A helical minibinder against NusB

The target is the transcription antitermination factor NusB from a Clostridiales bacterium: MRSAAREVVFKYIFSRNFNGEDPALYRSLCEEFKLKGDSKIFADKLLKTVISHNDEILKEIESLVVGYKLDRIYNADRCLLVMAIAELKYMDTPVAVVIDEAVVLAGTYSTDKSVDFVNGVLAKYAADLKCTK

The starting binder has 66 residues: MLTRKQRIINRAERRARALEKEYEIDIRRIEDNEGDEEKAEELEEQLDKVYQEFNKIQSSAILKEL

Structure prediction before any mutation:
Amino acid sequence: MRSAAREVVFKYIFSRNFNGEDPALYRSLCEEFKLKGDSKIFADKLLKTVISHNDEILKEIESLVVGYKLDRIYNADRCLLVMAIAELKYMDTPVAVVIDEAVVLAGTYSTDKSVDFVNGVLAKYAADLKCTK
Amino acid sequence: MLTRKQRIINRAERRARALEKEYEIDIRRIEDNEGDEEKAEELEEQLDKVYQEFNKIQSSAILKEL
Repeated sequence: MRSAAREVVFKYIFSRNFNGEDPALYRSLCEEFKLKGDSKIFADKLLKTVISHNDEILKEIESLVVGYKLDRIYNADRCLLVMAIAELKYMDTPVAVVIDEAVVLAGTYSTDKSVDFVNGVLAKYAADLKCTK
Repeated sequence: MLTRKQRIINRAERRARALEKEYEIDIRRIEDNEGDEEKAEELEEQLDKVYQEFNKIQSSAILKEL
């Protein structure tokens, strides 16, 4: 399912920040989570979108969280925000689905406070994005 | 139910936030009195290290599962 695809992409991009590109790891994660057919296609597209737009999205996050240094955002939260915004901006997933999925992953991989932080940032981003569509 | 790794990360966050609150109070006090800017910068650097330590704990917990 797409929830599993997002979890695979999150784990991979998190590792990528520390260890660089690792196609074998991505392939192993896809097998572990049993991504098949449409779920695998979705994961591949999401990953490509994240990698293609990472730096642009980080700059957008920095402007949304005025008064915060990007360095003071937790690593897991930053990865979740980049992934969610990539999906919101460049793919056709409904806003509520993207936000809910990111919040679930924040609760799994980050902190209880991260859930509220990720939700708040993504809600603001989505509202801003609506004004340009 | 929280996993062991989730409990480790949440505890590290609580500690980091407690330190953040203390450092921000001290930095604010210096700024409000137009005090020693070099000391305020040193405290900002210490706050950055608090976040770096949290990030090390979180990253270790996540990467160990990969």

The site has a polar side, where the target's K69, R72, Y74, T111 and K113 lie in or beside loops, and a more hydrophobic, helical side around its F14 and F18. Both binder helices reach it. On the first, Q6 and E13 make hydrogen bonds. The second runs from the acidic E44 and D48, paired with the target's R72, to I62 and L63 against its F14. All structures here are computed, and changes in binding are a model's judgments of those structures, not measurements. Each trial alters the baseline, the best design so far.

Grafting A16V onto the starting design improves its predicted grip. On the first helix, alanine has no steady contact, whereas valine just reaches the target's Y74. Elsewhere the binder's K5 and I9 settle against the target's Y109 and S110, and its E20 forms a salt bridge with K113. The larger side chain may help seat the whole helix. V16 joins the baseline.

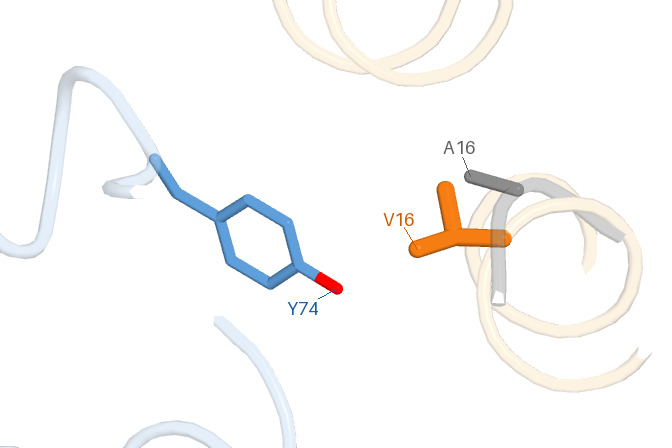
A16V beside the target's Y74, with the old side chain in gray, the new one in orange and target residues in blue. The close-ups each come from a single predicted structure, whose polar contacts are dashed; the text follows the consensus of the predictions, so the two can differ.

With E13S, predicted binding deteriorates. The glutamate hydrogen-bonds to the target's Y74 and T111 and lies against K113. Serine keeps the bond to Y74 but only rests on T111, and the binder's E20 loses its salt bridge. Reach may matter here, as may a negative charge near the lysine.

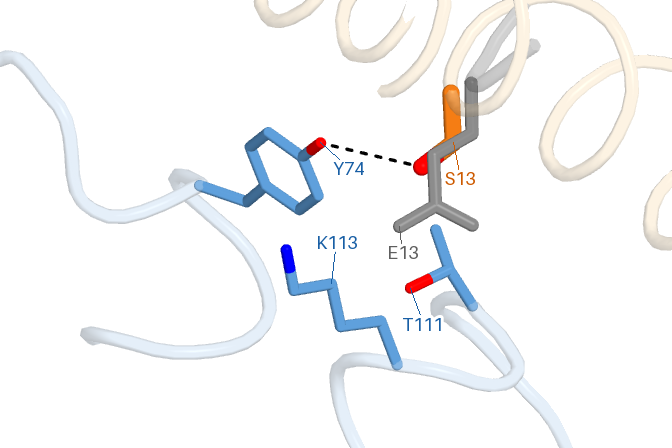
E13S with the target's Y74, T111 and K113.

Once F54W is introduced, the modelled interaction weakens sharply. The phenylalanine, on the second helix, fits against the target's Y74 and T111. With tryptophan the binder cannot be placed reliably, perhaps because the larger ring lacks room.

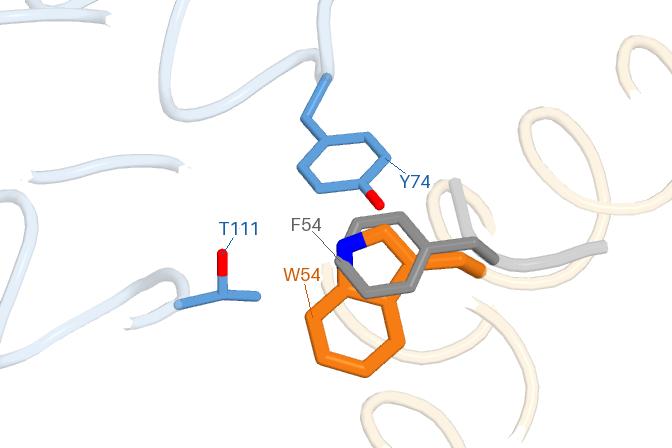
F54W with the target's Y74 and T111.

Carrying L66Q, the binder is expected to bind far less readily. Its terminal leucine lies against the target's K11, L25 and L29, while glutamine finds no lasting partner. The binder's L63 also loses touch with F18. A nonpolar side chain seems to hold this end down.

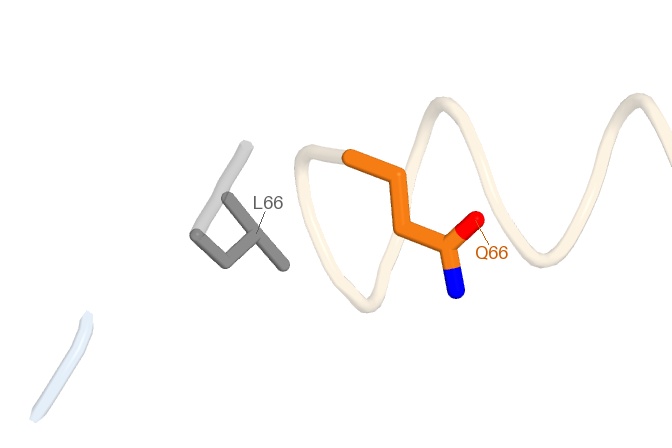
L66Q, with the old binder laid onto the new pose and no target residue close enough to draw.

Adding E13A and S59G together loosens the predicted grip. Alanine still touches the target's Y74 and T111 but cannot hydrogen-bond through its side chain. On the second helix, glycine gives up serine's bond to the target's N75 and only grazes F14 and F18. Either swap could be responsible.

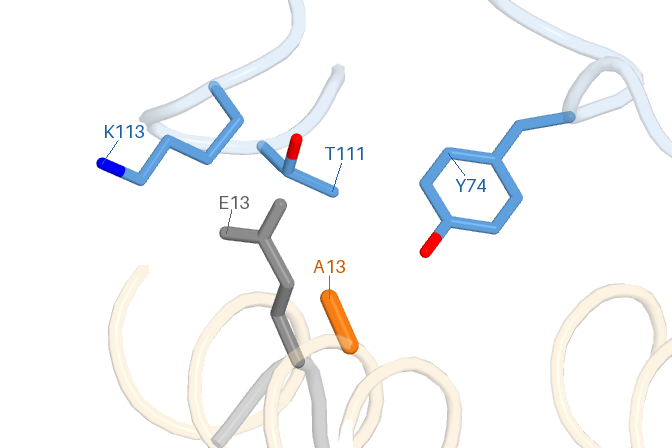
E13A with the target's Y74, T111 and K113.

For Y51E, computed binding falls steeply. The tyrosine, on the second helix, lies against the target's R72 and Y74 and hydrogen-bonds to K113. Glutamate might seem suited to these basic neighbors, yet it yields no dependable placement. Charge apparently cannot replace the ring's broad surface.

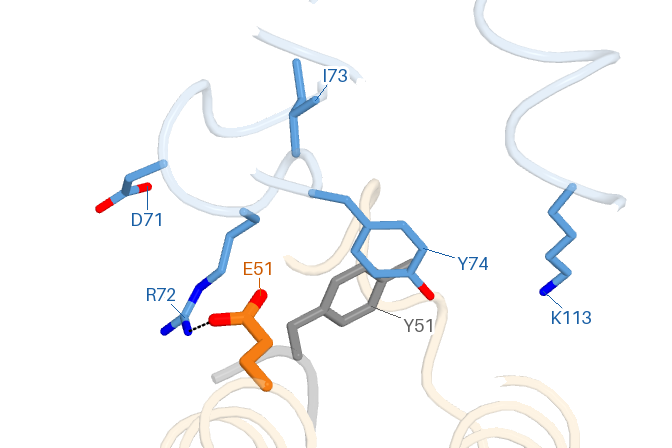
Y51E with the target's R72, Y74 and K113.

When I9T and L47Q are introduced together, the predicted interaction weakens greatly. Threonine keeps isoleucine's contact with the target's S110, while glutamine trades leucine's packing against R72 for a hydrogen bond. Along the binder's first helix, R4 gains contacts, but Q6 loses its bond to the target's G107 and E13 its bond to Y74. This trial cannot divide the cost between the swaps.

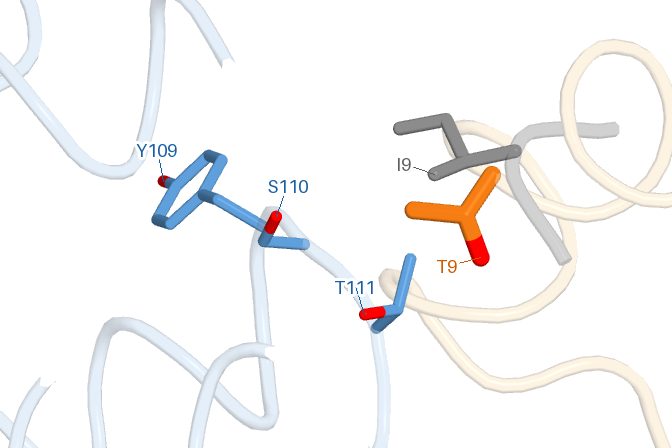
I9T with the target's Y109, S110 and T111.

With N10G, the binder is expected to bind less readily. The asparagine only brushes the target's S110, T111 and D112, and glycine makes no steady contact. The binder's K5 and I9 also lose their packing. Since glycine tends to destabilize helices, the cost may lie in a less firmly set first helix.

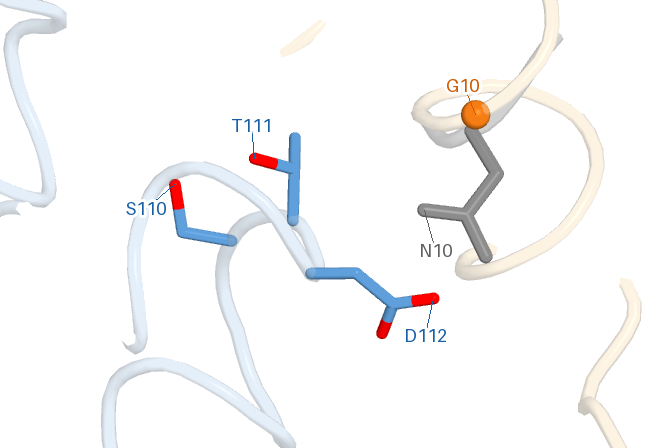
N10G with the target's S110, T111 and D112.

Grafting L47Q alone onto the baseline loosens its predicted grip. Packing against the target's R72 again gives way to a hydrogen bond, and the binder's R28 comes near the like-charged K113. Arginine has a hydrocarbon stem, which leucine probably covers better. The loss is smaller than with the pair, suggesting that I9T adds a cost of its own.

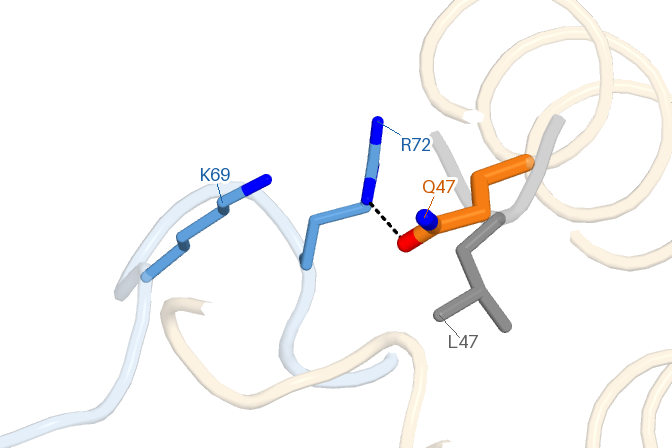
L47Q with the target's K69 and R72.

For E13Y, modelled binding declines. Tyrosine touches the same target residues as glutamate, Y74, T111 and K113, but without the hydrogen bonds or the charge. Filling the space appears insufficient.

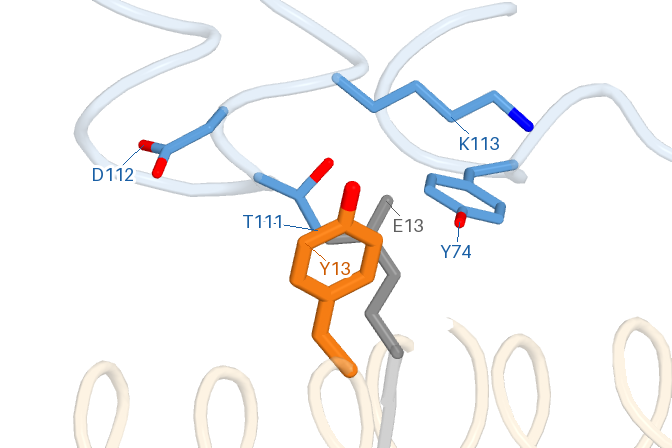
E13Y with the target's Y74, T111 and K113.

Once E13Q is in place, the predicted interaction weakens severely. The network around the target's Y74, T111 and K113 gives way to an uncertain pose. Glutamine is close to glutamate in shape but neutral, which points to the charge, although that does not explain why it fares worse than serine or tyrosine.

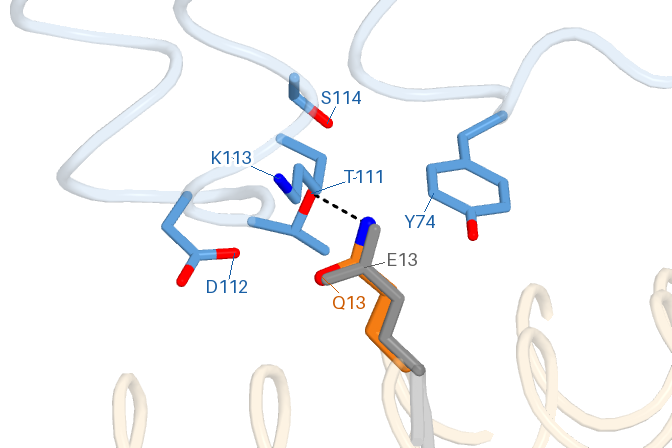
E13Q with the target's Y74, T111 and K113.

Bearing N55Q and S59T, the binder is predicted to bind less readily. Glutamine keeps asparagine's bond to the target's N75 backbone and adds bonds to the I73 backbone and the N75 side chain. Threonine preserves serine's contacts with F14, F18 and N75. On the binder's first helix, Q6 and N10 gain bonds while K5, I9 and E20 lose contacts. Local gains may come at the expense of the overall fit, though neither swap is isolated.

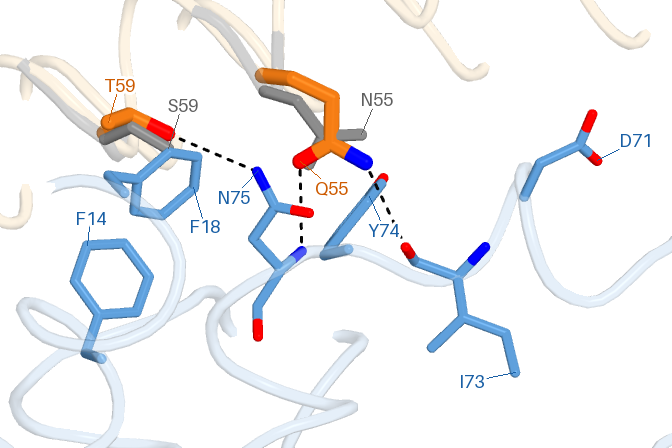
N55Q and S59T with the target's F14, F18, I73, Y74 and N75.

Putting Q58F into the baseline greatly loosens its computed grip. The glutamine, on the second helix, hydrogen-bonds to the target's A76 backbone and to S110. Phenylalanine lies against Y74, S110 and T111 instead, and the binder's K5, Q6 and I9 lose contacts. The ring probably leaves polar groups unsatisfied and may displace the first helix.

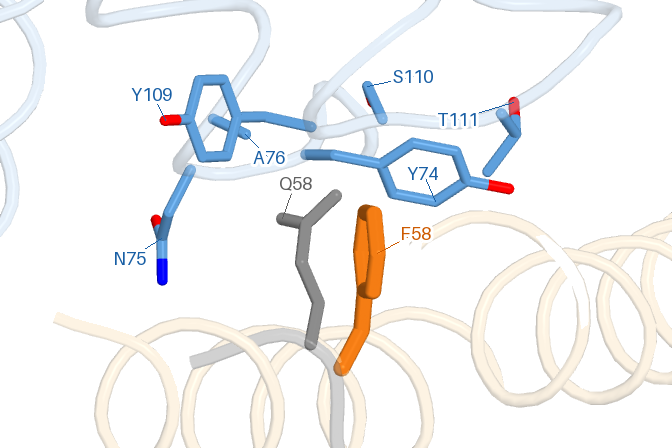
Q58F with the target's Y74, A76, S110 and T111.

For E13R with L66F, predicted binding deteriorates sharply, and no trustworthy pose emerges. Arginine reverses the charge near the target's K113, while phenylalanine puts a rigid ring where leucine meets K11, L25 and L29. Repulsion is plausible, but the swaps' effects cannot be separated.

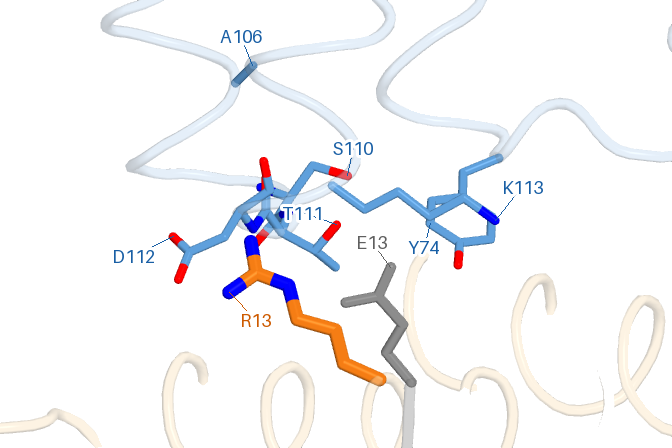
E13R with the target's Y74, T111 and K113, the variant laid onto the earlier design's pose.

Once E13Y and I62W are combined, the modelled interaction is far weaker, and the binder's position is again uncertain. Isoleucine, late in the second helix, normally nestles against the target's F14 and Y109. E13Y alone costs less, so tryptophan probably adds to the damage, perhaps by crowding those rings.

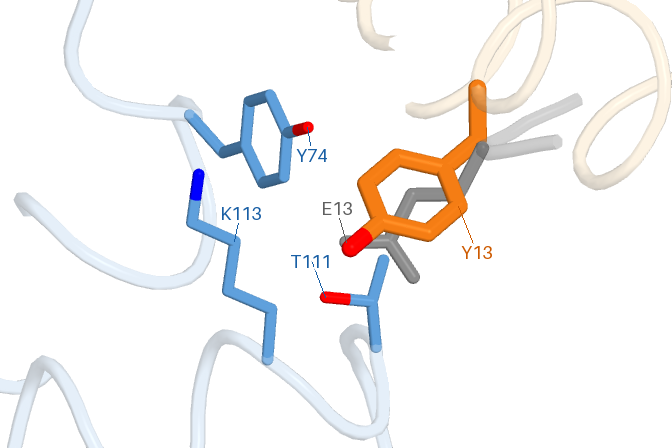
E13Y with the target's Y74, T111 and K113.

With K5R, the binder is expected to bind far more readily. Near the start of the first helix, both residues hydrogen-bond to the target's T108 backbone and lie against Y109. Elsewhere the binder's N55 gains contact with Y74, and its I9 leaves S110. Arginine's flat guanidinium group may suit the tyrosine ring better, but the contacts do not explain so large a gain. R5 joins V16 in the baseline.

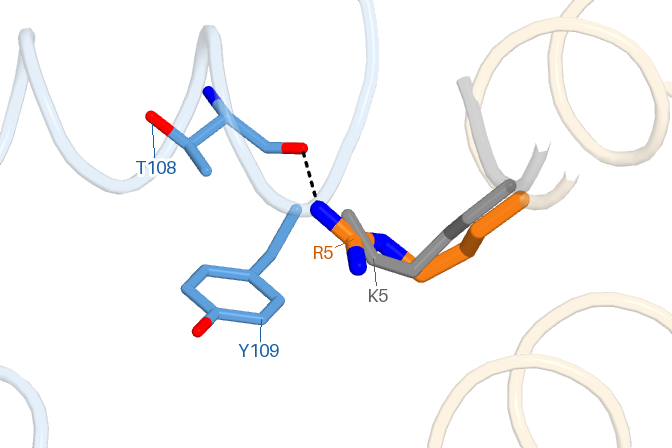
K5R with the target's T108 and Y109.

Grafting E45K onto this baseline leaves its predicted grip about the same. Neither residue at this second-helix position has a steady contact with the target, which probably explains why a charge reversal is tolerated. The baseline keeps E45.

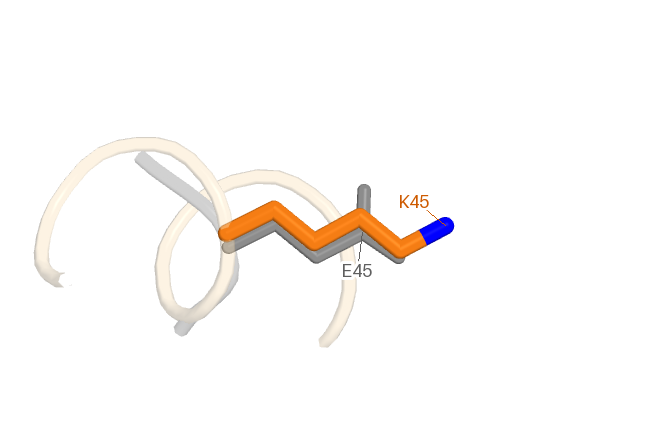
E45K, with no target residue close enough to draw.

For D26E with E44D, computed binding improves. Position 26, on the first helix, has no steady target contact in either form. At 44, the shorter aspartate retains the salt bridge to the target's R72, and the backbone hydrogen bond also remains. The contacts do not account for the gain, and neither swap can claim it alone. Both are carried forward.

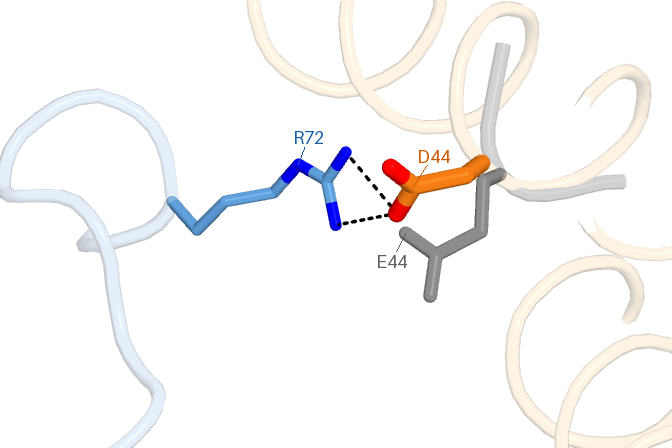
E44D with the target's R72.

Once V16I is introduced, the predicted interaction is essentially unaltered. Valine by now rests against the target's Y74, and isoleucine does the same, so its extra carbon seems to add nothing useful. V16 stays.

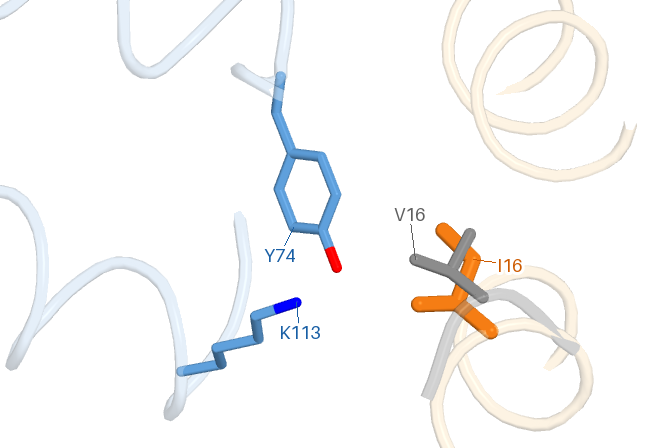
V16I with the target's Y74 and K113.

The best design carries K5R, A16V, D26E and E44D. Its interface is modelled with confidence, and its predicted binding is far better than that of the start: MLTRRQRIINRAERRVRALEKEYEIEIRRIEDNEGDEEKAEELDEQLDKVYQEFNKIQSSAILKEL

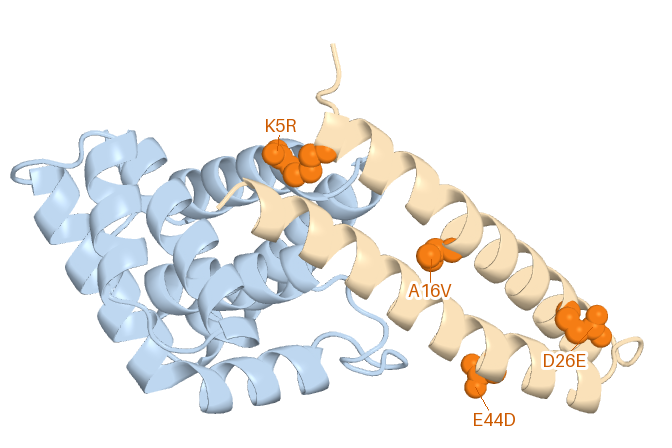
The final complex, with the target in pale blue, the binder in pale orange and the side chains that differ from the start as orange spheres.

Around the target's Y74 and T111, the predictions favor glutamate at binder position 13, valine or isoleucine at 16, tyrosine at 51 and phenylalanine at 54. At the target's R72 they favor leucine at 47, flanked by an acid at 44 and the untested D48. Along the stretch from G107 to S110, they favor arginine over lysine at 5, and glutamine over phenylalanine at 58, where hydrogen bonds are available. The more hydrophobic side is met by I62, L63 and L66, with the clearest evidence for leucine at 66. Support for I9, N55, S59 and I62 comes only from paired swaps.

The predictions discourage removing the acid at 13, putting glycine at 10, enlarging the ring at 54, adding one at 58, and replacing the packing residues at 47, 51 or 66 with glutamine or glutamate. A new hydrogen bond is no guarantee of a better score. The predicted gains against this target come from modest changes that preserve each side chain's chemical character.